The binder covered a surface of a DUF6776 family protein from Xanthomonas that spans a helix, neighbouring strands and their loops, mixing aromatic and aliphatic side chains with charged ones.

Target sequence: AHQPLVKGHIAALRADVAFYERLVGSTAQRKGLNAHSVQFTAEAGGTWNYSVVLTQNLNRGAISQGQLRFAVEGVRAGKLVTVSWNELHQKPDAAGQPYSFRYFQQLDGSVILPKDFTPQRVKISLSGDGAPVNQTFDWNIAGIGAGGVAHVRK

Starting minibinder, 94 residues: QSVDDVAAALFLAAFEALQQYRRRAAARPGGRGRRLRISFEEDEDTDTITLTLRVENRDPSGSLPDRTRTLTVPLRADGVRQDIAAVRSFVRDN

The predicted pose of the binder on its target:
Amino acid sequence: AHQPLVKGHIAALRADVAFYERLVGSTAQRKGLNAHSVQFTAEAGGTWNYSVVLTQNLNRGAISQGQLRFAVEGVRAGKLVTVSWNELHQKPDAAGQPYSFRYFQQLDGSVILPKDFTPQRVKISLSGDGAPVNQTFDWNIAGIGAGGVAHVRK
Amino acid sequence: QSVDDVAAALFLAAFEALQQYRRRAAARPGGRGRRLRISFEEDEDTDTITLTLRVENRDPSGSLPDRTRTLTVPLRADGVRQDIAAVRSFVRDN
Repeated sequence: AHQPLVKGHIAALRADVAFYERLVGSTAQRKGLNAHSVQFTAEAGGTWNYSVVLTQNLNRGAISQGQLRFAVEGVRAGKLVTVSWNELHQKPDAAGQPYSFRYFQQLDGSVILPKDFTPQRVKISLSGDGAPVNQTFDWNIAGIGAGGVAHVRK
Repeated sequence: QSVDDVAAALFLAAFEALQQYRRRAAARPGGRGRRLRISFEEDEDTDTITLTLRVENRDPSGSLPDRTRTLTVPLRADGVRQDIAAVRSFVRDN
């Protein structure tokens, strides 16, 4: 009786792990560093708060660390333009936002969009110890995040 | 083996809870509000993870206090579900 109860606990735990791995580990990049989602919330004066969730595979021994940057592509005066990380921070050489995590990390901050600019896409860049990660999210789905379309680029 | 599985379950439950919280916060009127932050501190000598959940009030006009829950989670299969439930309850209640 004692041994069957222990086996039952382990089996149930492994089923939970398999389920959660499917929830987190997308087919796009289950083996490495990934921007899982981006969320933007409008504030006054052209300011936007953002939240980026970074994930990696469930390798307990590895810490991913590096810098987050992103740019926003959209329309200004009828033309497609890209607002760089520096422009979003109104600085000529804005430092990237550091990340350092083993499981996942939420990165928060604020950026300023120019007047008369309609955002369409967010281009995220993660740079650190490994190969750079570049991902594009549609602006309309960046506020929802988890189920959103991640554009994988090679 | 089982230590890594328990840690993965805890991590993924925390991740799910974070995503649920973010969806709720995004749906709130006003566009400002409370933010959930989750952090982990591992102790490999004792095979435990200390999980800290903190809800911060970012709204300058808000009167709600910050809320914090800290869980020290032994990485054992026979107890981790209660800690996962505590994470879910904290997120649901805040």

All structures and binding outcomes here were computed, and no measured affinity supports them. Each variant was built on the incumbent, the best design so far, and compared with it. Residues belong to the binder unless marked as the target's.

## Variant 1: L18F and R22Q

In the first helix, L18 rested on target F104 and Q106, while R22 hydrogen-bonded to target S37, Q39 and S51. With both mutated, predicted affinity decreased. The binder shifted, F18 met target V53 and Q106, and Q22 only grazed target Q39. Either added bulk or lost hydrogen bonds could have been responsible.

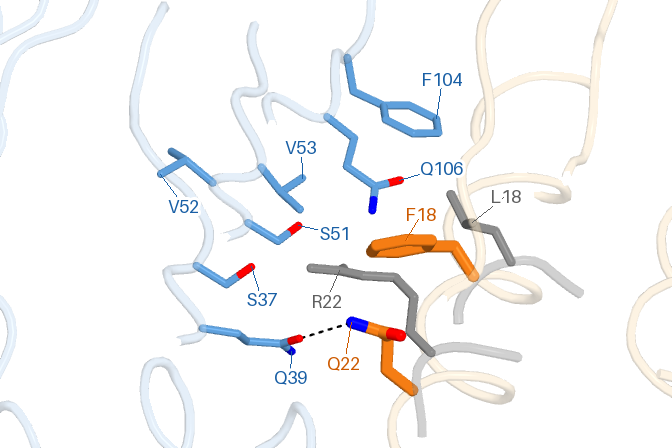
L18F and R22Q near target Q39, S51, V53 and F104, with old side chains gray, new ones orange and target residues blue. The close-ups each come from a single predicted structure, whose polar contacts are dashed; the discussion ignores those that don't recur across predictions.

## Variant 2: R81M

R81, in the second helix, formed a salt bridge with target D16 and a hydrogen bond to the backbone of target A12. Methionine left predicted affinity essentially unchanged. It only brushed target D16, suggesting that the arginine's bonds were dispensable.

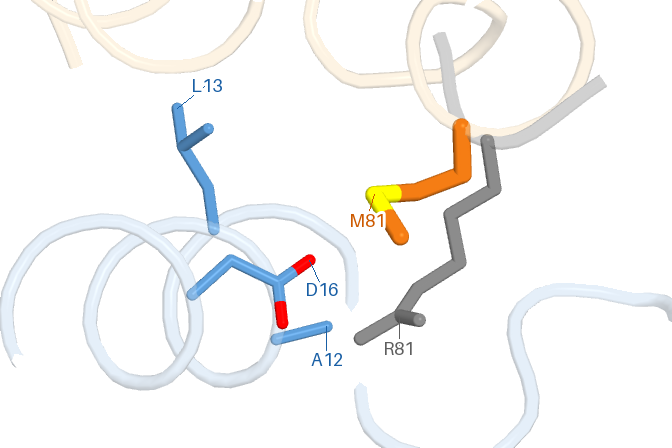
R81M beside target A12, L13 and D16.

## Variant 3: I38V

I38, on the first strand, lay against target F104. Shortening it made little difference to predicted affinity. Valine scarcely reached target F104 and Q106, so the extra methyl group apparently mattered little here.

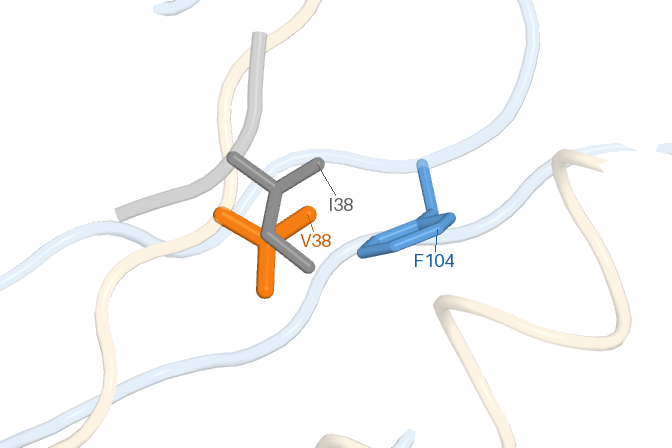
I38V beside target F104.

## Variant 4: D4Q and A13P

In the first helix, D4 grazed target R60 and A13 sat against target Y20. The variant was expected to be a much weaker binder, and no reliable binding arrangement emerged. Proline lacks the amide hydrogen needed within a helix, making it the likelier cause, though it was not tested alone.

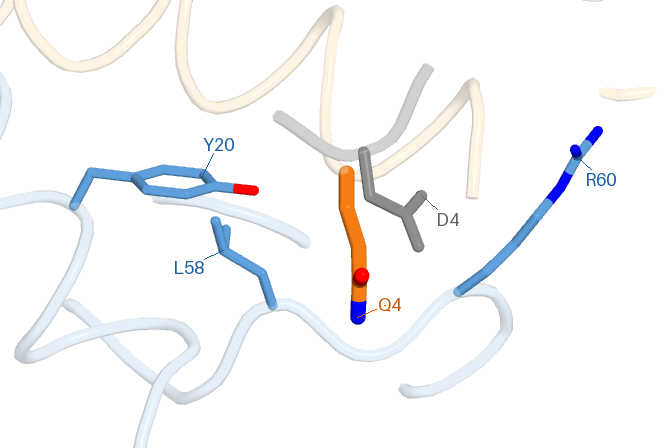
D4Q with target Y20, L58 and R60.

## Variant 5: A7L and E16D

Along the same helix, A7 lightly touched target Y103 and E16 leaned on target L23. Predicted affinity decreased. L7 reached target R60 and Y103, D16 met target F19, and the binder moved. Lost packing at L12, F15 and L18 may have outweighed the new contacts.

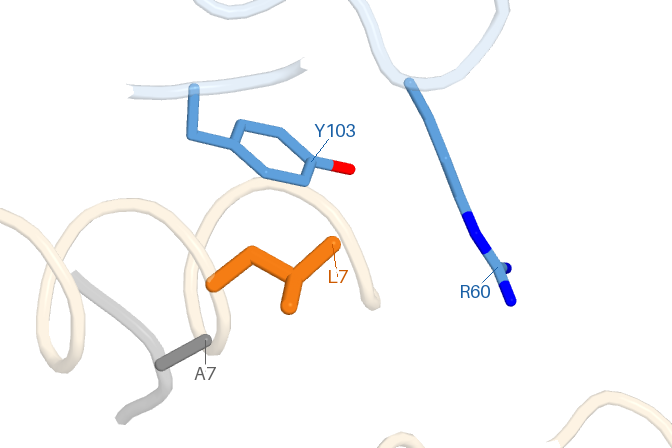
A7L beside target R60 and Y103.

## Variant 6: R81Q

Glutamine replaced the arginine that paired with target D16. Predicted affinity held about level. Q81 just skimmed target L13, again suggesting that this salt bridge was optional.

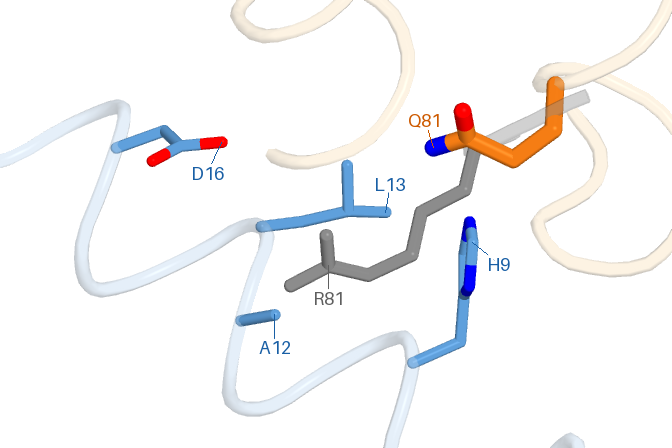
R81Q near target H9, A12, L13 and D16.

## Variant 7: L12Q and R81Q

L12, in the first helix, nestled among target Y20, E21, V24 and L58; R81 paired with target D16. The double mutant was expected to bind about as well as the incumbent. Q12 grazed target L23 and Q81 had no lasting contact. The binder shifted, bringing A8 onto target L58 and F15 onto target F19, which perhaps compensated.

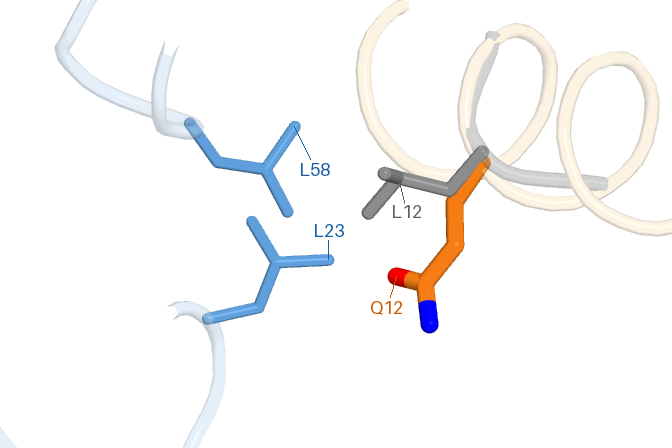
L12Q near target L23 and L58, with the old binder superimposed on the new pose.

## Variant 8: L12Y

Tyrosine replaced the leucine lying between target Y20, E21, V24 and L58. No appreciable change in affinity was predicted. Y12 kept only the contact with target Y20, suggesting a permissive position.

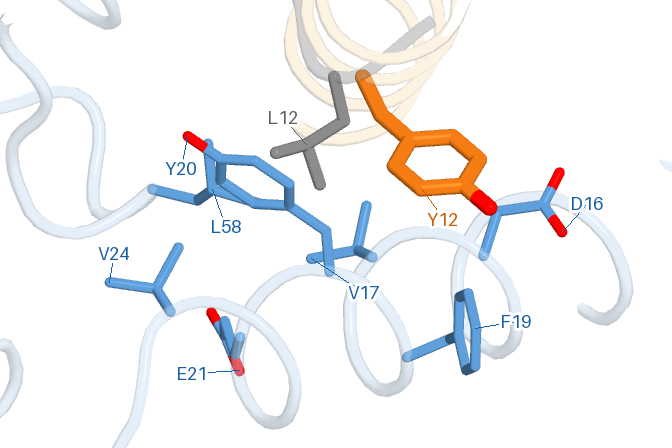
L12Y among target Y20, E21, V24 and L58.

## Variant 9: A8E and F11V

In the first helix, A8 grazed target V17 and L58, and F11 pressed on target L58, Y103 and F104. This variant was expected to be a stronger binder and became the incumbent. In a shifted pose, E8 rested on target L58 while V11 retained both aromatic neighbours. A smaller side chain may have let the helix settle better, but neither mutation was isolated.

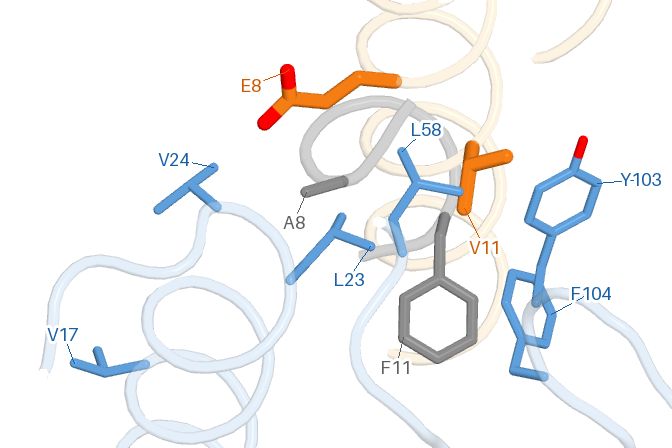
A8E and F11V near target V17, L58, Y103 and F104.

## Variant 10: F15Y

F15, midway along the first helix, now touched target D16, F19, H36, T55 and F104. Adding a hydroxyl lowered predicted affinity. Y15 hydrogen-bonded to target H36 but lost target D16 and T55. The new bond probably did not repay the cost of fitting a polar group into this packed site.

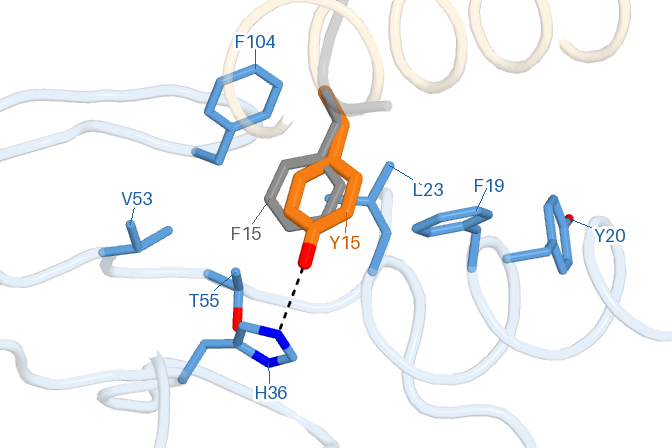
F15Y among target F19, H36, T55 and F104.

## Variant 11: R22Q and R58L

R22 hydrogen-bonded to target S37 and S51, and the loop residue R58 to target N49. Predicted affinity stayed roughly the same. The binder shifted, leaving Q22 faintly touching target S51, V53 and Q106, and L58 without a steady partner. Both arginines seemed replaceable in this background.

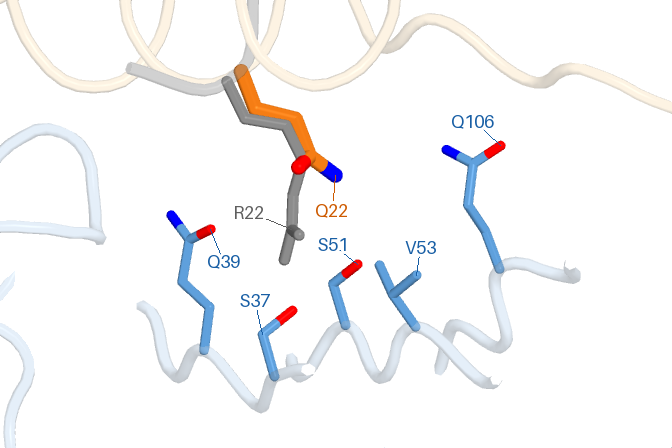
R22Q near target S37, Q39, S51, V53 and Q106.

## Variant 12: F40M

F40, on the first strand, lay against target Y103 and F104. With methionine there, predicted affinity increased, and the mutation joined A8E and F11V in the incumbent. M40 kept both partners as the binder moved: A7 gained target Y103, L12 gained target F19, and E16 formed a salt bridge with target R22. A flexible chain plausibly fitted the two rings better than another rigid ring.

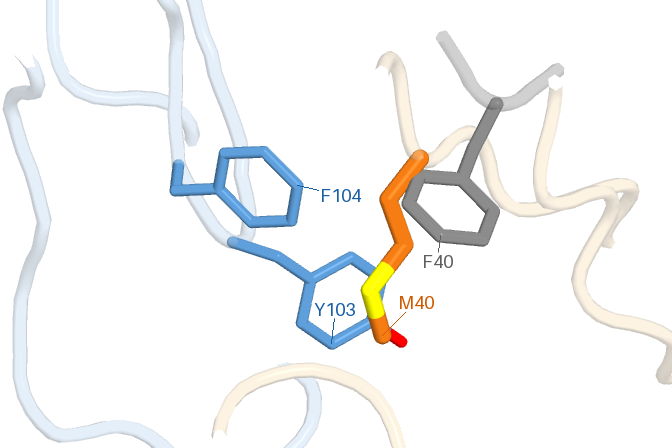
F40M against target Y103 and F104.

## Variant 13: I38V and R81E

I38 contacted target F104 and made a backbone hydrogen bond to target Q106; R81 still paired with target D16. Predicted affinity decreased sharply. V38 kept target F104, E81 bonded to target H9, and the shifted binder lost the salt bridge from E16 to target R22. Since valine and uncharged replacements for R81 had been tolerated in the starting design, repulsion between E81 and target D16 was a plausible, unproven cause.

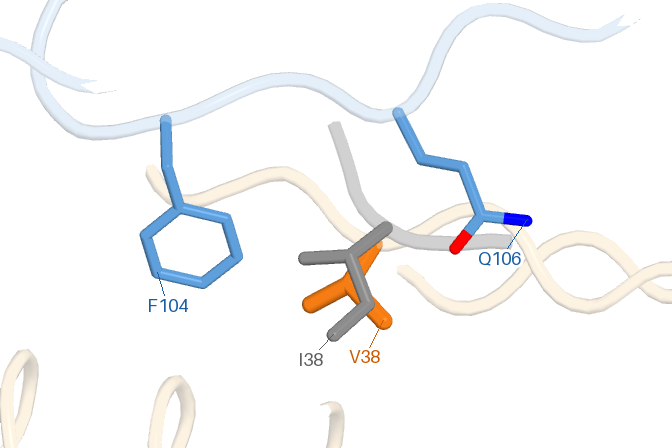
I38V beside target F104 and Q106.

## Variant 14: R22N and L36F

R22 hydrogen-bonded to target Q39 and S51, while the backbone of L36, on the first strand, bonded to target Q106. A much weaker binder was predicted, with no dependable docked arrangement. Asparagine is short and a poor helix former, and phenylalanine might have crowded the strand pairing; their effects could not be separated.

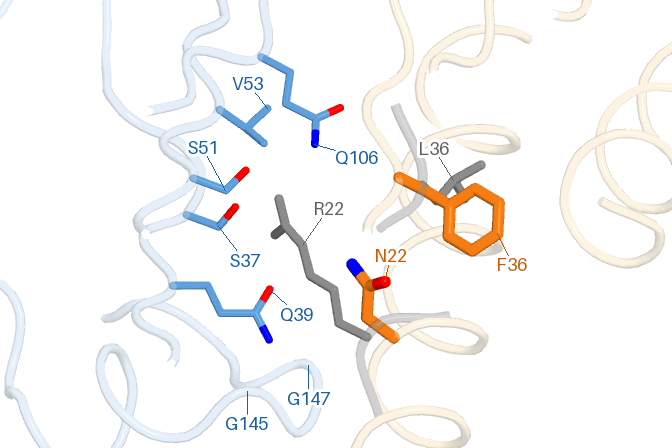
R22N and L36F near target Q39, S51 and Q106, with the variant superimposed on the earlier design's pose.

## Variant 15: L12F and E16D

L12 now rested on target F19, R22 and L23, and E16 touched target F19 and paired with target R22. The mutations had little net effect on predicted affinity. F12 kept the leucine's partners and added target S26, while D16 preserved the salt bridge, so both probably did much the same job as before.

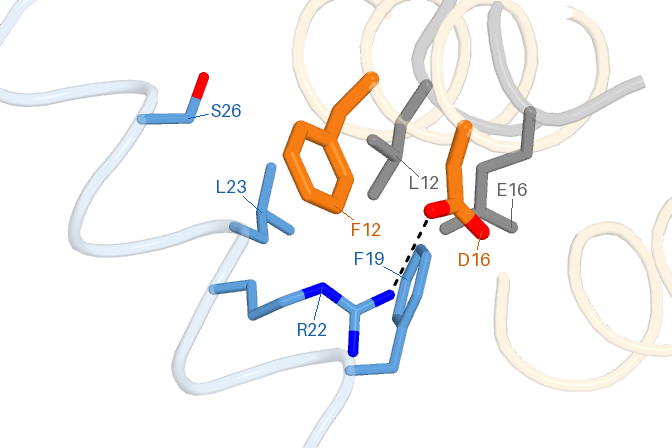
L12F and E16D near target F19, R22, L23 and S26.

## Variant 16: Q19E and G79N

Neither Q19, in the first helix, nor G79, in a loop, had a persistent target contact. Predicted affinity increased, and both mutations were carried forward. The new residues also lacked steady partners, so the contacts did not explain the gain.

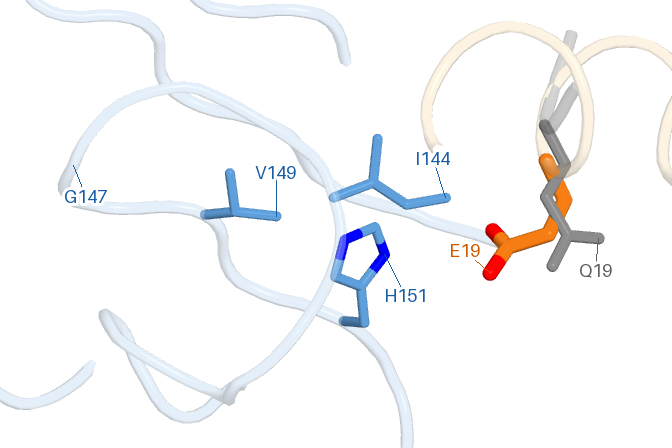
Q19E with target I144, G147, V149 and H151.

## Variant 17: A9L and L18Q

In the first helix, A9 sat against target F19, and L18 grazed target V53 and Q106. The result was expected to be a far weaker binder. L9 met target L23, V24 and T27, Q18 had no stable contact, and L12 lost target F19 and R22. Extra bulk may have displaced the helix, although losing the hydrophobic L18 could also have hurt.

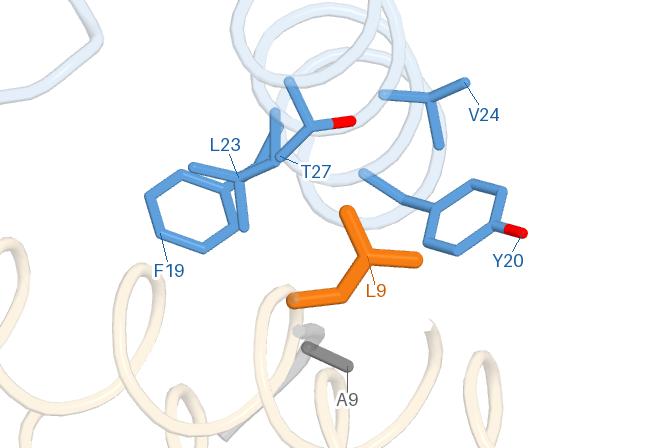
A9L near target F19, L23, V24 and T27.

## Variant 18: E19M and R23H

E19 and R23, a helical turn apart, made no steady target contacts. Mutating both caused a large decrease in predicted affinity. M19 reached target V53 while H23 stayed unengaged. The binder shifted and E8 lost its bonds to target T27 and R30, which may have cost more than the new packing returned.

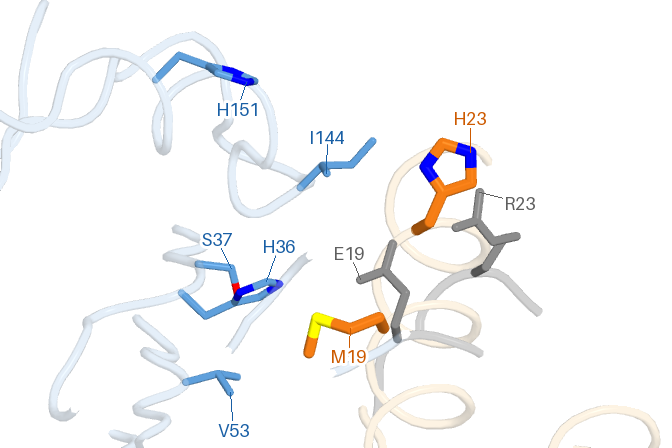
E19M and R23H with target H36, S37, V53, I144 and H151.

## The resulting design

Variant 16 was the best overall, carrying A8E, F11V, Q19E, F40M and G79N. It was expected to be a much stronger binder than the start, and its interface was modelled with confidence.

Final sequence: QSVDDVAEALVLAAFEALEQYRRRAAARPGGRGRRLRISMEEDEDTDTITLTLRVENRDPSGSLPDRTRTLTVPLRADNVRQDIAAVRSFVRDN

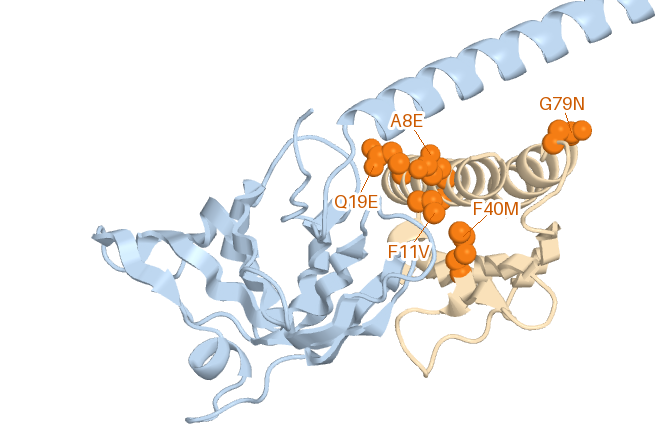
The final complex, with the target pale blue, the binder pale orange and side chains differing from the start as orange spheres.

## What the predictions favored

The predictions favored fitted hydrophobic packing around target Y103 and F104, supplied by A7, V11, A14, I38 and M40. Methionine outperformed phenylalanine at 40, and phenylalanine outperformed tyrosine at 15, against target H36, V53, T55 and F104. Small A9 and A13 lay against target F19, while position 12 accepted varied side chains.

Around this core, acidic E8, E16 and E42 met target R30, R22 and R102, respectively. R35 and R37 paired with target D108, and the backbone at 36 and 38 bonded to target Q106. Most of these polar contacts were never probed directly. The binder's R22 and R81 could be exchanged for glutamine in some backgrounds.

The changes to avoid came mostly from double mutants, so they remained tentative: proline within the first helix, more bulk at 7, 9 or 36, replacing L18, asparagine at 22, E19M with R23H, and a negative charge at 81 near target D16.